Side-chain edits in a minibinder for a phage tail assembly protein

The starting design was a helical minibinder of 80 residues: DKEFEEFSKAIVKDMPEDIQDEAREILEFNADAAKKYGKKRKRELLRRLLVILMVALAEAGYSDEEIEKIRKKYKKVIEQ

Its target was a phage tail assembly protein from Prevotellaceae, or possibly one domain of it: MNKIMIKVGGKEFPCRLTMGAMLQFKRTVGKDVSQMNWEDMEELLTLMWCCVSSACRADNIEFSIDFTMFCDLVSPADMAKWNSAIAEANEKKSEEEQ

Predicted starting complex, target first:
């Protein structure tokens, strides 16, 4: 399943790796997700924030938490949950494009 | 997956006691994905998990020196 809910500040939000999330990441960080340093804590958190922001926009859910506040409110456990879901979503996309 | 399970046991044991339960939970969220992956994808998964564990240490207030020691040890383990 490539759709998950992530807890931020006691409230749950959808989180998905979408084209909108990847575009927002590029605009925020200055490089494509394909060039992302997956070992960089800030870049990893930025992508997750973009995934939540984008999913909320698509689902018409208000999400006004900025990046700094997001980093203060998200738990490492929810990051791990997101990390697992990202892996599955990427595999499914590759299979569908074949 | 013996490789993922052995990595998980080792790194959790090296964590300070106050975050061992959280570290275990972090790793468990990704156990099913690790089973499905070949060597390259599994290594990528472990690299991201290591970052997330370092975030957990930082949020718990551990020093950069202690965090770096664990990061260097397990980055070497992942890259084997």
């Amino acid at each position: 399943m490539n759709k998950i809910m992530i807890k931020v500040g006691g409230k749950e939000f959808p989180c998905r790796l979408t084209m909108g999330a990847m575009l927002q990441f590029k605009r925020t960080v200055g490089k494509d997700v394909s060039q992302m340093n997956w070992e960089d804590m800030e870049e990893l958190l930025t992508l997750m924030w973009c995934c939540v922001s984008s999913a909320c926009r698509a689902d018409n859910i208000e999400f006004s938490i900025d990046f700094t506040m997001f980093c203060d409110l998200v738990s490492p456990a929810d990051m791990a949950k997101w990390n697992s879901a990202i892996a599955e979503a990427n595999e499914k996309k590759s299979e569908e494009e074949q | 997956d013996k490789e993922f399970e052995e990595f998980s046991k080792a790194i959790v044991k090296d964590m300070p006691e106050d975050i061992q339960d959280e570290a275990r939970e972090i790793l468990e969220f990704n156990a099913d994905a690790a089973k499905k992956y070949g060597k390259k994808r599994k290594r990528e998964l472990l690299r991201r998990l290591l970052v997330i564990l370092m975030v957990a240490l930082a949020e718990a207030g551990y020093s950069d020196e202690e965090i770096e020691k664990i990061r260097k040890k397990y980055k070497k383990v992942i890259e084997q």

The binder sat with helices 2 and 3 against a largely helical surface. Helix 2 ran along target P76, A80 and S84, while helix 3 covered target W38, M41, L44 and M79, and both reached target N83. The loop between them met target A87 and E91, and helix 4 approached target E39. All structures and effects described here came from computation, and none was measured experimentally.

1. The binder edit K75W weakened the modelled interaction. K75, on helix 4, had formed a salt bridge with target E39, and the mutant could not be placed reliably on the target. Tryptophan lacks a positive charge, so losing that pairing was a likely cause. The start remained the working design.

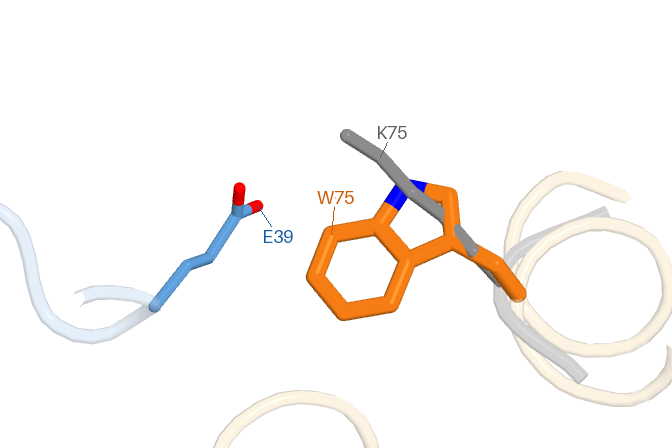
K75W beside target E39, with the old side chain in gray, the new one in orange and target residues in blue. In every panel, a dashed line is a polar contact in that particular model; only those that persist from model to model count as bonds in the text.

2. With A33T/L49I/I52N, computed binding fell sharply and no dependable pose emerged. On helix 3, I52 had rested against target P76, M79 and N83, whereas L49 only grazed target N83; A33, on helix 2, had no consistent partner. A polar amide in the largely nonpolar site of I52 was the main suspect, although the edits were not separated.

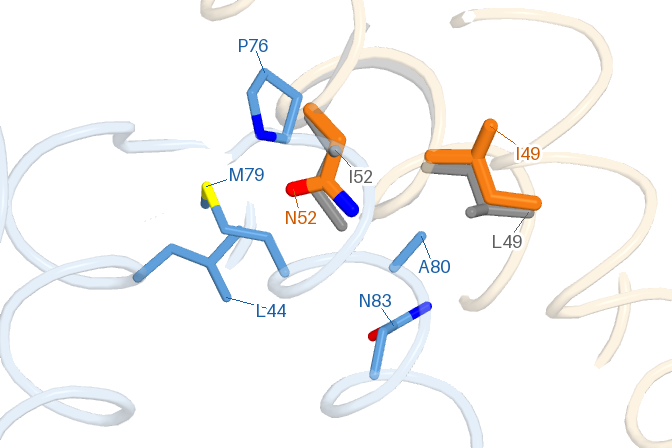
I52N and L49I overlaid on the earlier pose, with target L44, P76, M79, A80 and N83.

3. E22M was predicted to be deleterious. E22, on helix 2, had leaned on target P76, and the mutant's placement was uncertain. Methionine can also pack against proline, so this contact did not explain the result.

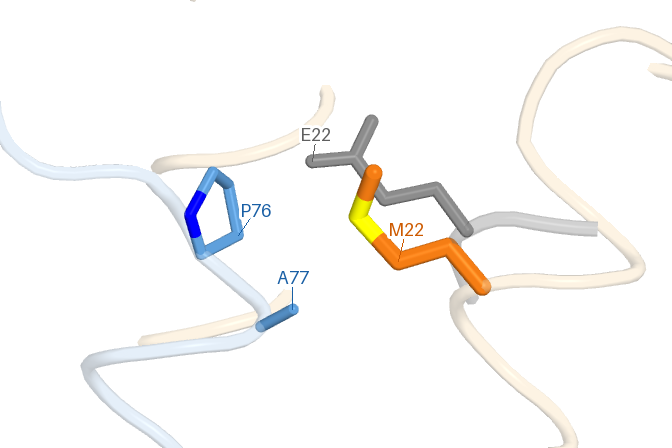
E22M near target P76 and A77.

4. F29L strengthened the modelled interaction. On helix 2, phenylalanine had lain against target A80 and K81; leucine met target A77 and A80 and gained a backbone hydrogen bond with target S84. The smaller side chain may have fitted this alanine-rich surface more closely. The mutant became the working design.

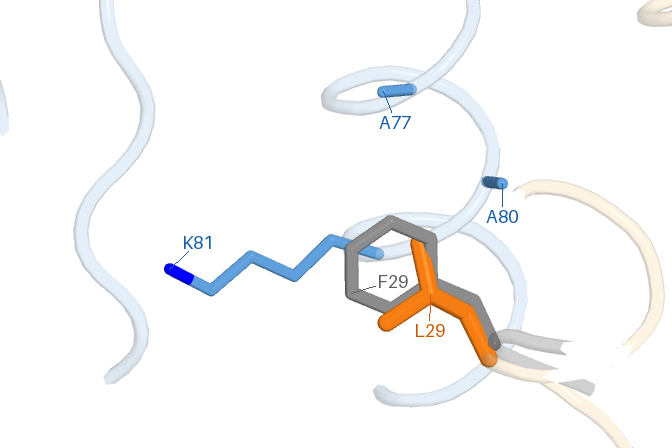
F29L with target A77, A80 and K81.

5. After R48F, the modelled interface deteriorated greatly. R48, on helix 3, had packed against target W38 and N83 while hydrogen-bonding to the latter. The mutant had no well-defined position, perhaps because a rigid ring offered neither arginine's flexible reach nor its hydrogen-bond donors.

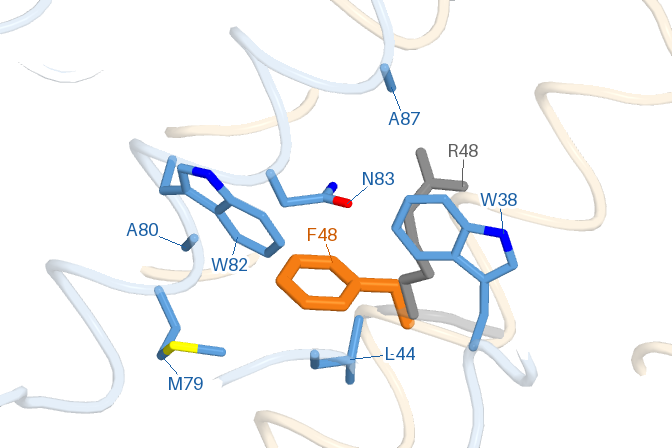
R48F among target residues including W38, W82 and N83.

6. R48L/L49F/E59S, all on helix 3, made the modelled interaction much weaker and left the pose unresolved. Leucine could not reproduce the hydrogen bond from R48 to target N83, phenylalanine added bulk near the same residue, and serine shortened a side chain that had touched target P76. Any of these could have contributed.

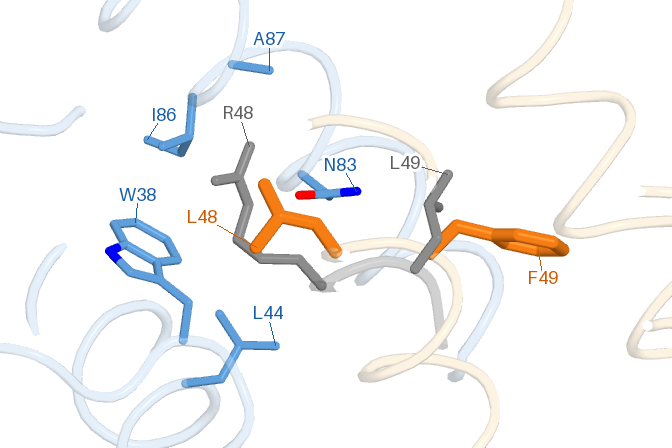
R48L and L49F with target W38, L44, N83, I86 and A87.

7. With V55F, computed binding went up. Valine, on helix 3, had reached target M41 and M79; phenylalanine kept both and extended to target L45, V74 and P76. The ring apparently filled a hydrophobic hollow more completely. Elsewhere, binder R41 gained a hydrogen bond to the backbone of target N90, and binder I52 met target A80. V55F joined the working design.

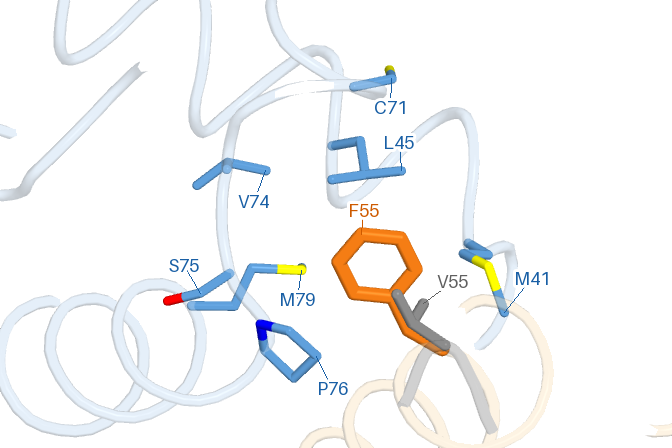
V55F among target residues including M41, L45, V74, P76 and M79.

8. E25Q/Y37K/L49F was predicted to be deleterious. The loop residue Y37 had lain against target A87 and E91 and hydrogen-bonded to the A87 backbone, whereas lysine only brushed E91. Q25 stayed marginal to target A77, and F49 had no lasting contact. Binder N30 also lost its hydrogen bonds to target A80, N83 and S84, a plausible cost that could not be assigned to one edit.

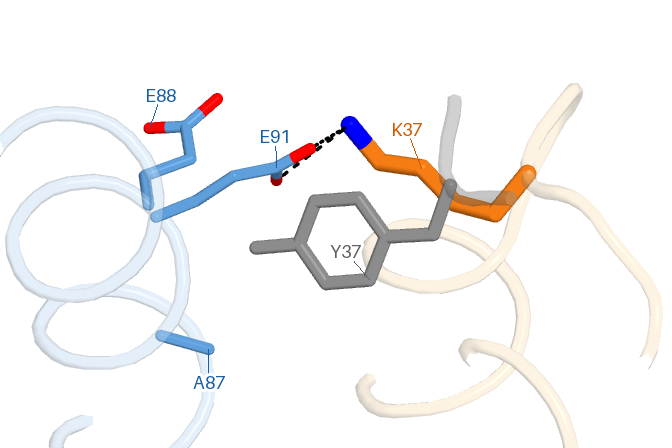
Y37K beside target A87, E88 and E91.

9. R48L alone lowered computed binding steeply, and the mutant could not be positioned with confidence. This edit was therefore enough for a large loss without its companions from mutant 6. Together with R48F, it suggested that hydrophobicity could not replace arginine's combination of packing against target W38 and hydrogen bonding to target N83.

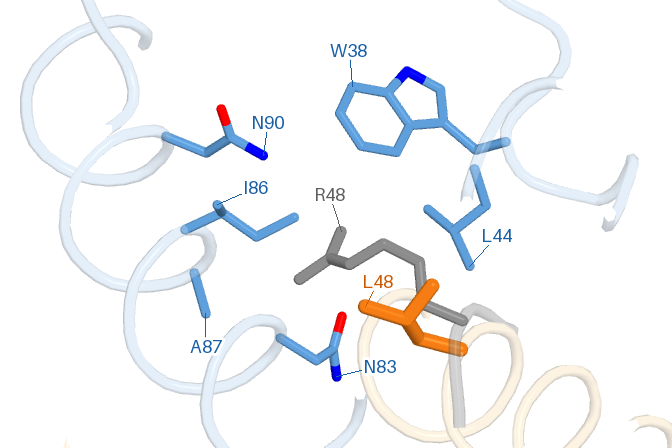
R48L overlaid on the earlier pose, with target residues including W38, N83 and I86.

10. For I26V/L29W/F55V, the modelled interface deteriorated severely, with no reliable pose. The edits trimmed a side chain lying against target P76 and A80, placed a bulky ring by target A80, and removed the phenylalanine that reached target L45 and V74. Undoing V55F probably cost something, but each edit's share remained unknown.

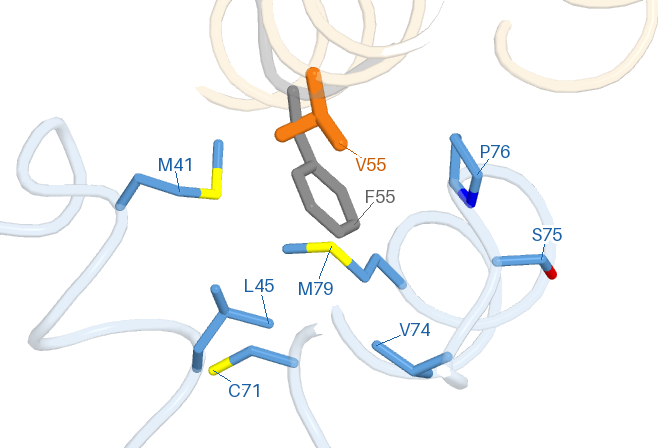
F55V with target residues including M41, L45, V74 and M79.

11. V51D was predicted to be strongly deleterious. V51, on helix 3, had nestled against target E39, M41 and L44, and the mutant lacked a clear placement. Aspartate presumably suffered both from burial of its charge among nonpolar groups and from repulsion by target E39.

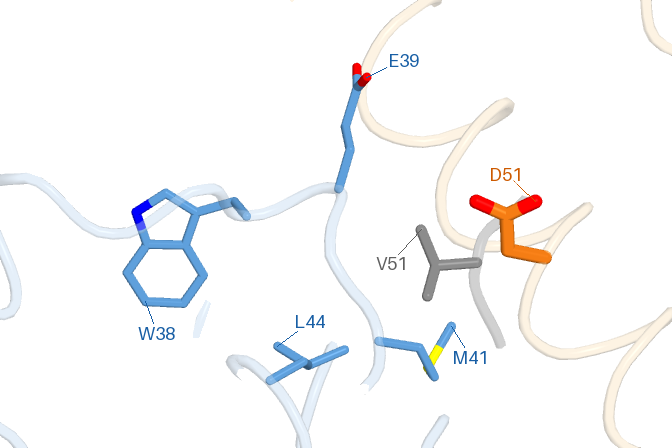
V51D with target W38, E39, M41 and L44.

12. With L49A, the modelled interaction got weaker. The faint contact with target N83 disappeared, as did the hydrogen bonds of binder N30. New contacts, including a salt bridge from binder K36 to target E88, did not compensate. Since N30 also lost its bonds in mutant 8, which carried L49F, leucine may have helped to position it.

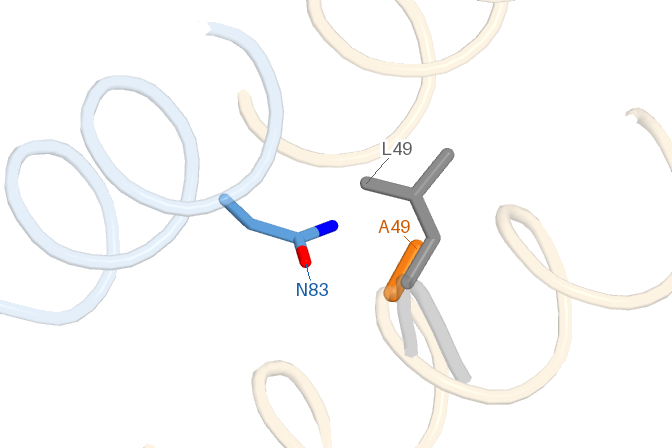
L49A beside target N83.

13. N30W sent computed binding far down. From helix 2, N30 had hydrogen-bonded to target N83 and to the backbone of target A80 and S84. No trustworthy pose remained, probably because tryptophan was too large and could not copy the small amide's bonding pattern.

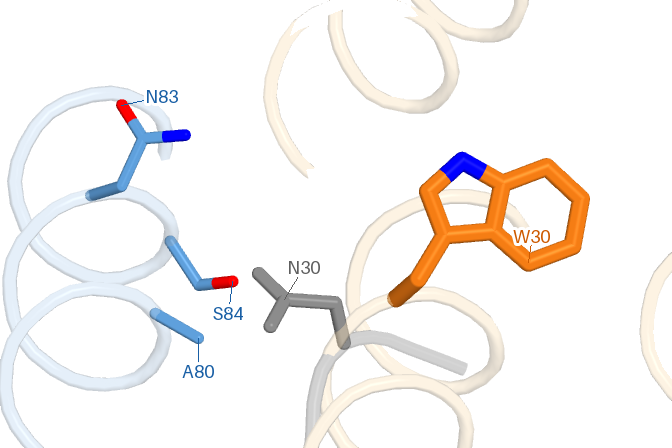
N30W with target A80, N83 and S84.

14. Under E22D/I26V/V51M, the modelled interface deteriorated. The shorter D22 no longer held contact with target P76, and M51 kept target E39 and M41 but lost L44. V26 retained the contacts with target P76 and A80. This pointed toward positions 22 and 51 without isolating either.

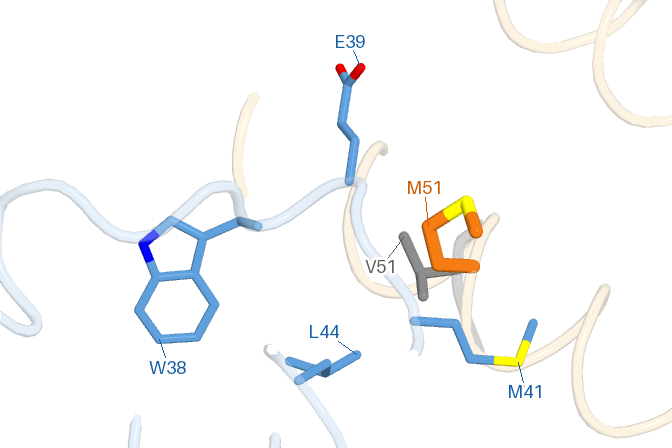
V51M with target W38, E39, M41 and L44.

15. I26V/Y37L/E59K made the modelled interaction much stronger. On helix 3, E59 had scarcely reached target C71, whereas lysine hydrogen-bonded to the backbone of target C71, D72 and V74 and lay against P76. Carbonyls exposed at a helix end generally suit a positive amine better than a carboxylate. V26 kept its partners, and L37 retained target E91 while giving up A87. Binder E25 and L29 also gained packing against target A77, and binder R48 against target I86. All three edits entered the working design, their separate contributions unresolved by this mutant.

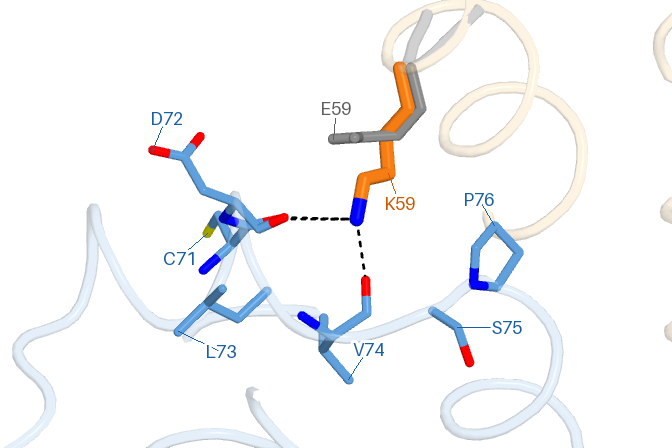
E59K beside the target stretch from C71 to P76.

16. K59L lowered computed binding. Leucine still touched target P76 but could not donate hydrogen bonds to the backbone of target C71, D72 and V74. Lysine's advantage thus seemed to lie in its charged tip, and K59 was kept.

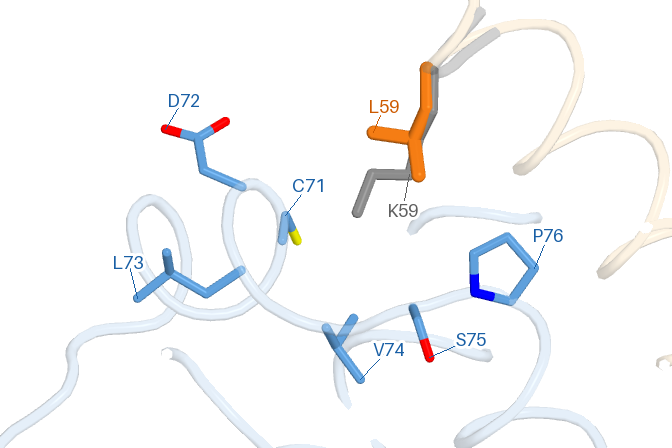
K59L beside the target stretch from C71 to P76.

17. The reversion L37Y was predicted to be deleterious. Tyrosine regained its packing and backbone hydrogen bond with target A87 but lacked leucine's contact with target E91. This isolated a preference for leucine in this background and showed that an added hydrogen bond need not improve a design. L37 stayed.

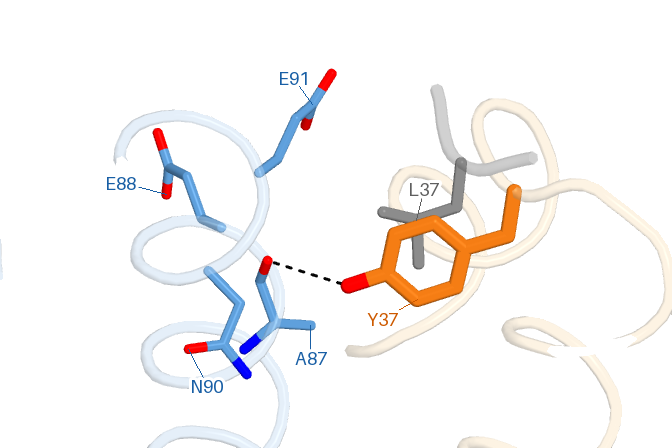
L37Y with target A87, E88, N90 and E91.

18. After I52K, the modelled interaction was far weaker and the pose uncertain. Isoleucine had fitted against target P76, M79 and N83, where lysine would probably have had to bury its charge. This agreed with the suspicion about I52N in mutant 2, and the working design stood unchanged.

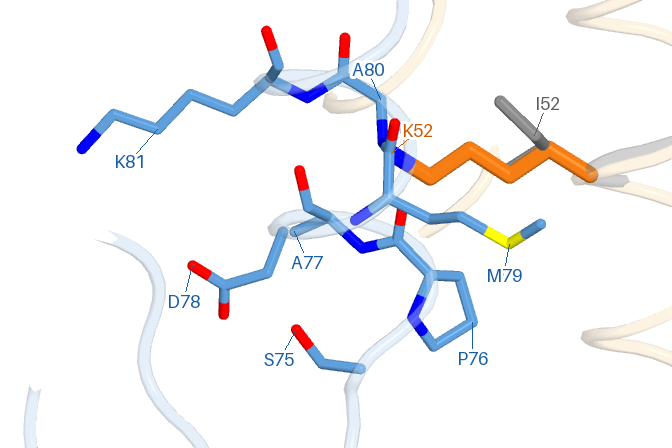
I52K overlaid on the earlier pose, with the target stretch from S75 to K81.

The best design overall was mutant 15, which carried I26V/F29L/Y37L/V55F/E59K relative to the start and had a confidently modelled interface with far stronger predicted binding: DKEFEEFSKAIVKDMPEDIQDEAREVLELNADAAKKLGKKRKRELLRRLLVILMFALAKAGYSDEEIEKIRKKYKKVIEQ

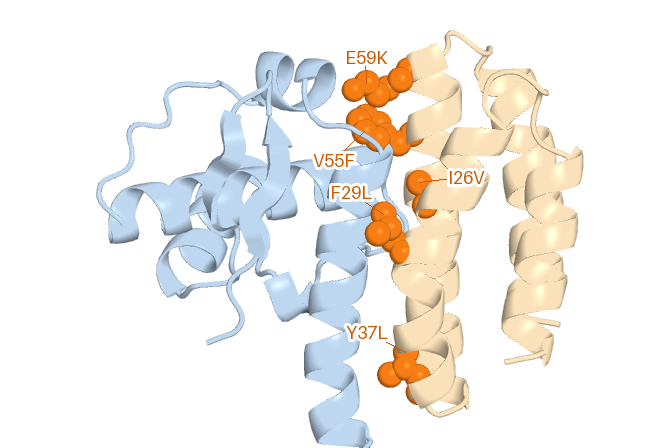
The final complex, with the target in pale blue, the binder in pale orange and side chains that differ from the start as orange spheres.

For this target, the predictions favored a hydrophobic centre on binder helix 3. V51 and I52 supplied branched nonpolar side chains, and F55 an aromatic ring, against the patch formed by target M41, L44, L45, V74, P76 and M79. Leucine was preferred to phenylalanine at binder position 29, to tyrosine at 37 and to alanine at 49. Valine at 26 was compatible with the best design but was never tested alone.

Around that centre, the predictions favored specific polar partners: binder N30 and R48 hydrogen-bonding around target N83, binder K59 facing the target backbone at C71, D72 and V74, and binder K75 pairing with target E39. Binder E22 was also better kept beside target P76. The changes to avoid were charges at binder positions 51 and 52, a bulky ring at 30, and hydrophobic replacements for the basic side chains at 48, 59 and 75.